The starting design is a 74-residue minibinder that lays its third helix across a loop-rich surface of the target, a sialate O-acetylesterase domain-containing protein from Bacteroidales.

Target: MKTNYLCGLFLLCVLVWGRSEAHAEKPLKTLDLYLCIGQSNMAGRGKLSPEVMDTLQNVYLLNADDQFEPAVNPLNRYSTIGKGLSWQQVGSAYGFAKTMATKKHPVGLIVNARGGSSIRSWVKNAKQSGGYYDEAIRRAKEAMKYGTLKAIIWHQGEADCHHPEAYKEKIIQLMTDLRNDLGMPDLPVVVGQIAQWNWTKKPHIPEGTKPFNDMIKEISTFLPHSACVSSEGLTPLKDETDPHFDAASQITLGKRYAKEVKKLIKK

Starting design: DEELERGFRALFLELVREHPGYSEEALARLDDEIMDEFFMMASMFVHRVGDPTPEEKREFTQKLVDWFMEFVRQ

The first half of that helix is acidic: E33 and E37 form salt bridges with the target's R45, and D36 forms one with its R114. Between and beyond them, I34 and F38 rest against the target's W87, while M40, M41, M44 and R48 cover a stretch that includes its E158, H162, W199, T200 and P243. The binder's fourth helix reaches the target's K238 and T241, and the binder's R29 and D31 hydrogen bond to the target's S86. Every structure and effect described here comes from computational prediction, with nothing measured in the lab. Each mutant is compared with the baseline, the best design up to that point.

The first mutant changes Q to H at position 74, and the predicted outcome for engagement of the target is a loss. Q74, the binder's last residue, brushes the target's K47 and Q89, whereas histidine finds no lasting partner. Elsewhere, the binder's H47 and F68 pick up contacts with the target's K202 and W87, but R29 and D31 lose their hydrogen bonds to its S86. The cost may come from that wider rearrangement. The baseline keeps Q74.

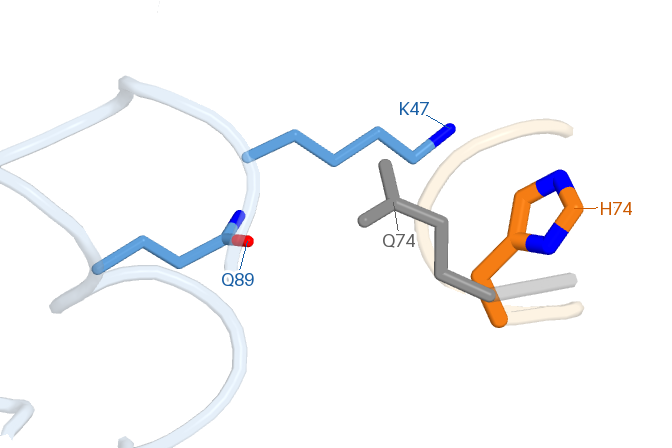
Q to H at position 74 near the target's K47 and Q89, with the old side chain in gray, the new one in orange and target residues in blue. In every panel, a dashed line is a polar contact in that particular model; a bond that most other predictions lack is treated as absent in the text.

With V to A at position 49, modelled binding is stronger than the baseline's. This position lies late in the third helix, and both side chains only graze the target's K202 and H204, so the contacts do not explain the gain. Alanine is smaller and suits a helix better than branched valine does, which may help this end of the helix settle. A49 is carried forward.

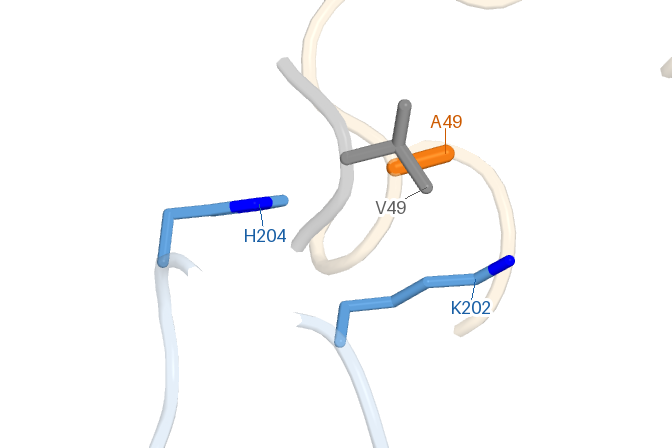
V to A at position 49, beside the target's K202 and H204.

Carrying D to E at position 36, the binder is predicted to be impaired in binding. Both acids form the salt bridge with the target's R114, but glutamate is one carbon longer. The neighbors shift: the binder's D31 moves from the target's G84 to K83 and loses its hydrogen bond to the backbone of S86. Perhaps the longer side chain can keep the bridge only by nudging the start of the helix. D36 stays.

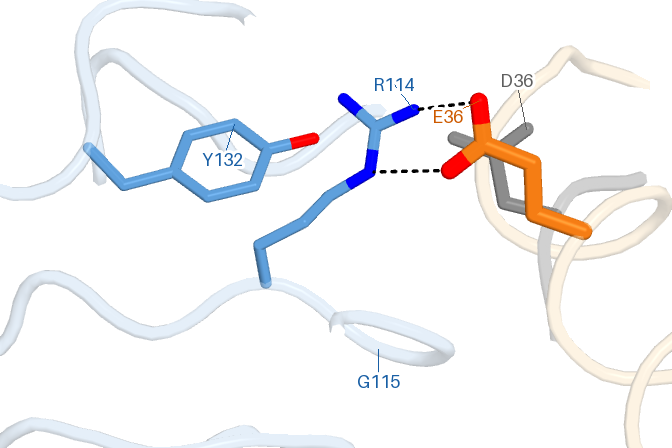
D to E at position 36, with the target's R114, G115 and Y132.

Changing F to M at position 45 makes the binder much worse in the predictions, which no longer place it reliably on the target. F45, in the third helix, only skims the target's K202, too little to account for such a drop. The rigid aromatic ring may support the binder's own fold in a way that flexible methionine cannot. The edit is dropped.

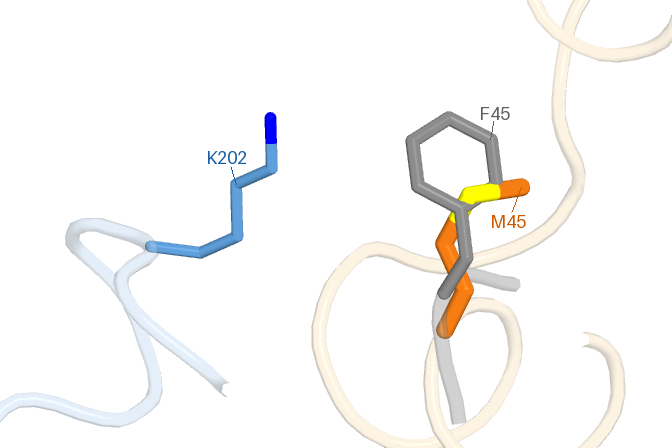
F to M at position 45, overlaid on the baseline's pose near the target's K202.

Between the baseline and a mutant with E to D at position 37, the better predicted binder is the baseline, by a wide margin. E37 pairs with the target's R45 while also lying against and hydrogen bonding to its H244. Aspartate keeps the salt bridge but loses H244, engaging the target's W87, G115 and G116 instead, and the hydrogen bonds from the binder's R29 and D31 to the target's S86 disappear. Charge alone seems insufficient here, since the shorter acid does not span R45 and H244. E37 remains.

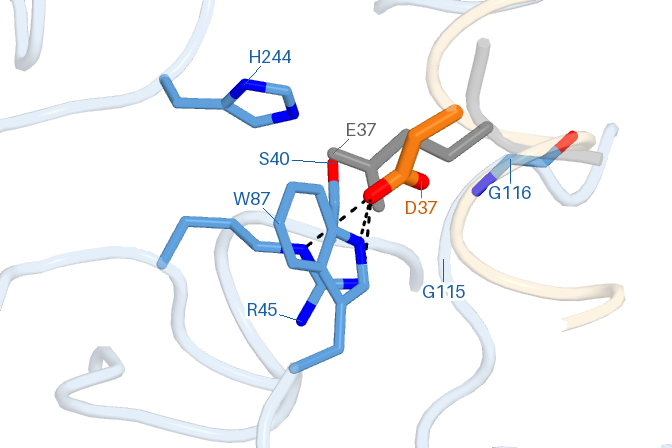
E to D at position 37, among the target's S40, R45, W87, G115, G116 and H244.

Following F to Y at position 68, the binder is expected to hold the target more tightly. Neither ring, on the fourth helix, makes a persistent contact with the target. What changes is that the binder's M40 now reaches the target's W199. The added hydroxyl may adjust how the binder's helices sit together, though the contacts do not show how. Y68 joins A49 in the baseline.

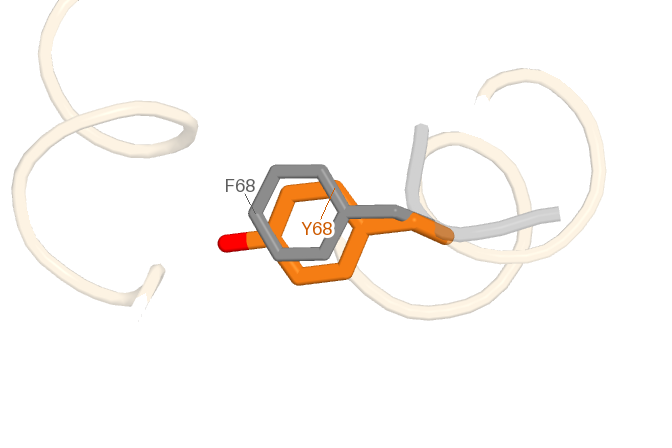
F to Y at position 68, with no target residue close enough to be drawn.

The next mutant combines S to T at position 23, S to N at position 43 and A to V at position 49, and the computed result is a large loss. Position 23, in a loop, and position 43, in the third helix, have no regular target partner before or after. A49's light touch on the target's P203 vanishes with valine. Farther off, M40 loses the target's W199, and K63 loses its salt bridge to D239 and hydrogen bond to T241. Restoring valine undoes an earlier gain, but the blame cannot be divided among the edits, and none is kept.

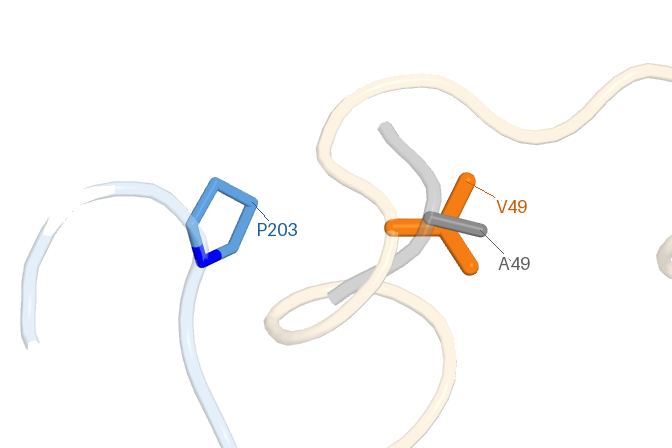
A to V at position 49, one of this mutant's edits, near the target's P203.

For E to Q at position 37, predicted binding is far weaker than the baseline's, and no dependable docked arrangement emerges. Glutamine has glutamate's length and can still form hydrogen bonds, but its neutral amide cannot make a salt bridge with the target's R45. Taken with the aspartate mutant, this suggests that the position needs charge and reach together. The baseline is unchanged.

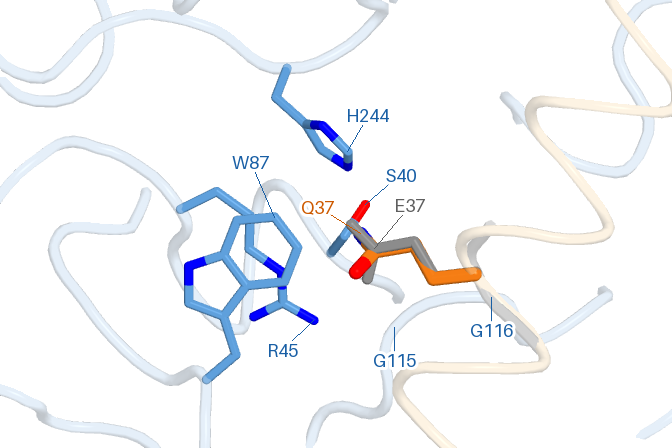
E to Q at position 37, overlaid on the baseline's pose among the target's S40, R45, W87, G115, G116 and H244.

With F to Y at position 38, A to V at position 49 and D to N at position 51, the binder is greatly impaired in modelled binding. F38 leans on the target's W87, a contact that tyrosine does not hold in this mutant. Valine at 49 grazes the target's K202 where alanine grazed P203, and loop position 51 has no lasting target contact either way. The binder's E37 also stops nestling against the target's H244, and M40 loses W199. No single edit can be held responsible, and all are discarded.

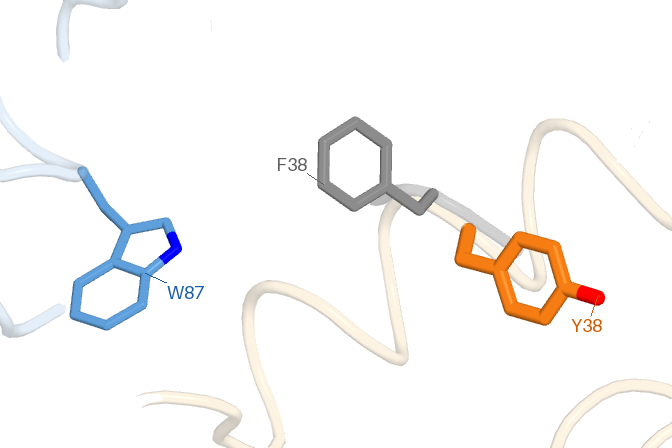
F to Y at position 38, one of this mutant's edits, beside the target's W87.

Making F to Y at position 38, A to F at position 42 and S to N at position 43 together improves predicted binding. This time Y38 stays against the target's W87, while positions 42 and 43 make no sustained target contact before or after. Along the same helix, E37 gains contact with W87, and R48 gains contact with the target's I205 and a hydrogen bond from its own backbone to H204. D31 gives up a hydrogen bond to the target's S86, and E33 leaves its L85.

Y38 and N43 each appeared in a losing mutant, so their company evidently matters. It is tempting to credit F42, but it is never tested alone. All three edits enter the baseline.

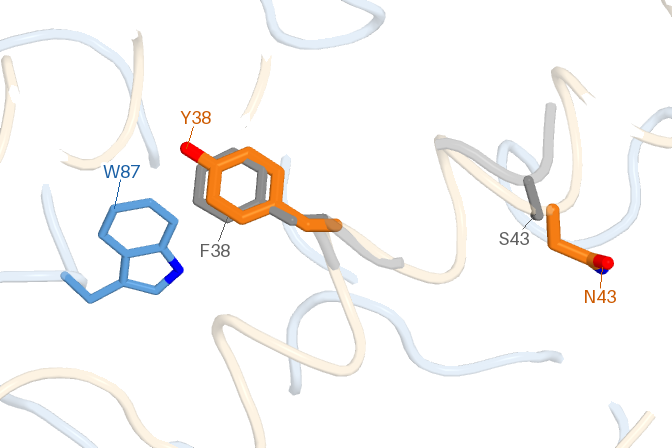
F to Y at position 38 and S to N at position 43, with the target's W87.

Of the new baseline and a mutant with only A to V at position 49, the predictions prefer the baseline. A49 now sits against the target's K202, and valine loses that contact despite being larger. This isolates the edit and agrees with the earlier comparison at this position: a small, helix-friendly residue probably lets the helix approach the target's loop more closely. A49 is retained.

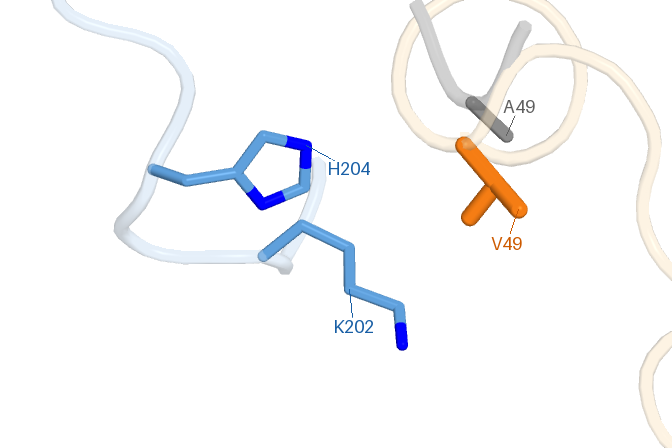
A to V at position 49, near the target's K202 and H204.

After D to N at position 36, the binder is expected to bind much less tightly. Asparagine is about the same size as aspartate but uncharged, and the salt bridge with the target's R114 gives way to glancing contact with R114, G115 and G116. The binder's M40 also loses the target's W199. Since glutamate keeps the bridge and costs less, albeit on an earlier baseline, charge appears to matter most here and length second. D36 stays.

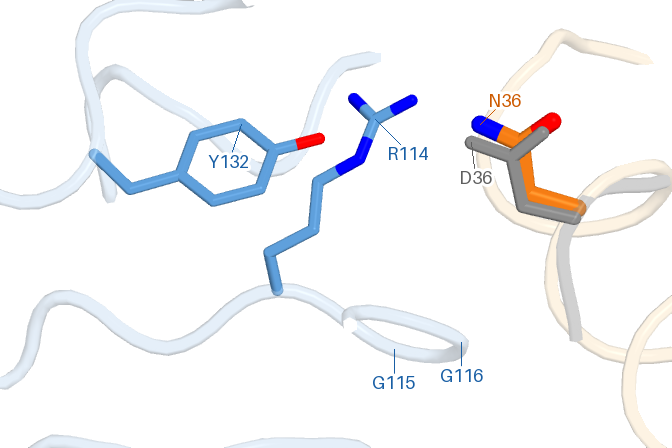
D to N at position 36, with the target's R114, G115, G116 and Y132.

Combining Y to F at position 38, M to H at position 44 and R to N at position 48 brings a large predicted loss. Phenylalanine at 38 still meets the target's W87. M44 lies against the target's C161, H162 and W199, whereas histidine keeps only W199 of these and adds a hydrogen bond to the backbone of E158. R48 stretches across the target's T200, I205 and G208, with hydrogen bonds to T200, H204 and G208, but the shorter asparagine reaches only T200 and K202. E37 also loses the target's W87, and A49 loses its K202. Reduced coverage around W199 and T200 is a plausible cause, though the edits are not separated, and none is adopted.

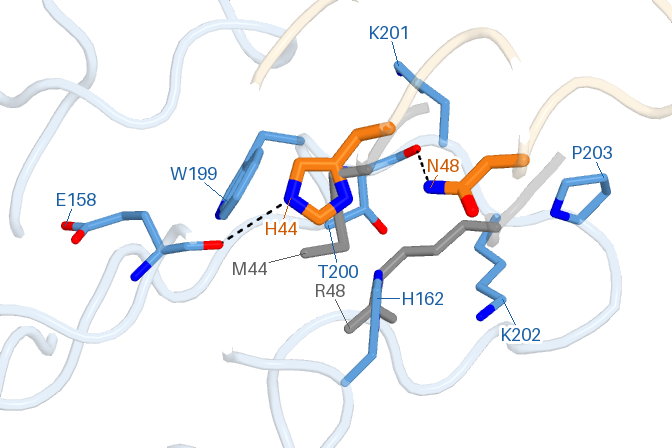
R to N at position 48 and M to H at position 44, with the target's E158, H162, W199, T200, K201, K202 and P203.

With E to P at position 37, computed binding falls far below the baseline's, and the model finds no convincing way to seat the binder. In this baseline, E37 bridges to the target's R45, hydrogen bonds to its W87 and H244, and touches its S40 and G115. Proline offers neither charge nor side-chain hydrogen bonds, and it tends to kink a helix. E37 is kept.

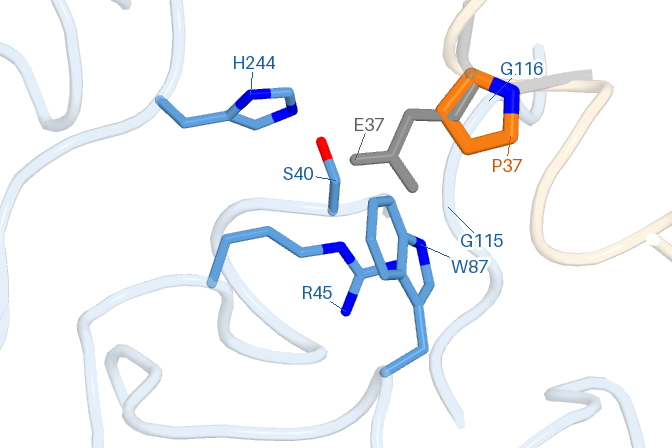
E to P at position 37, overlaid on the baseline's pose among the target's S40, R45, W87, G115, G116 and H244.

The best design overall therefore carries F to Y at position 38, A to F at position 42, S to N at position 43, V to A at position 49 and F to Y at position 68. It is predicted to bind far better than the starting design, with a confidently modelled interface.

Final design: DEELERGFRALFLELVREHPGYSEEALARLDDEIMDEYFMMFNMFVHRAGDPTPEEKREFTQKLVDWYMEFVRQ

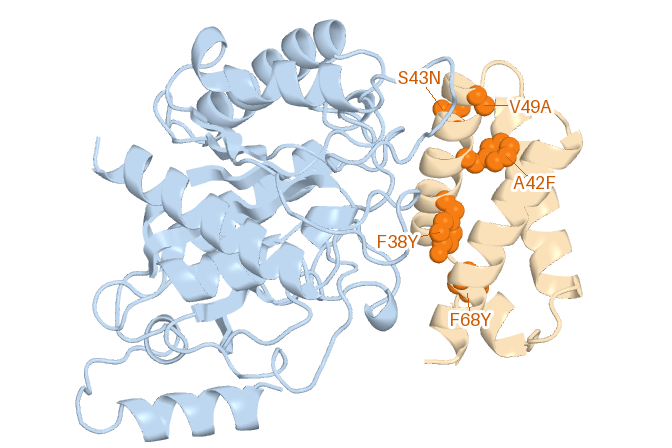
The whole final complex, with the target in pale blue, the binder in pale orange and the side chains that differ from the start as orange spheres.

For this target, the predictions favor a helix that presents acids of the proper length to R45 and R114. Binder position 37 wants glutamate, which can span the target's R45 and H244, and position 36 wants aspartate facing R114. E33 also pairs with R45, although it is never varied.

Around those acids, the favored design covers the target's W87 with I34, an aromatic ring at 38 and F71, and its W199 with methionines at 40 and 44. A long arginine at 48 reaches from the target's T200 to G208, and K63, W67 and E70 hold the loop from its K238 to D242. These preferences rest on modelled contacts and combined edits, so they are less certain. Single edits support phenylalanine at 45, alanine at 49, tyrosine at 68 and glutamine at 74, even though these touch the target lightly or not at all.

The predictions argue against neutralizing or resizing the acids at 36 and 37, putting proline at 37, and using methionine at 45, valine at 49 or histidine at 74. They also caution against changing M44 and R48 together to shorter-reaching polar residues.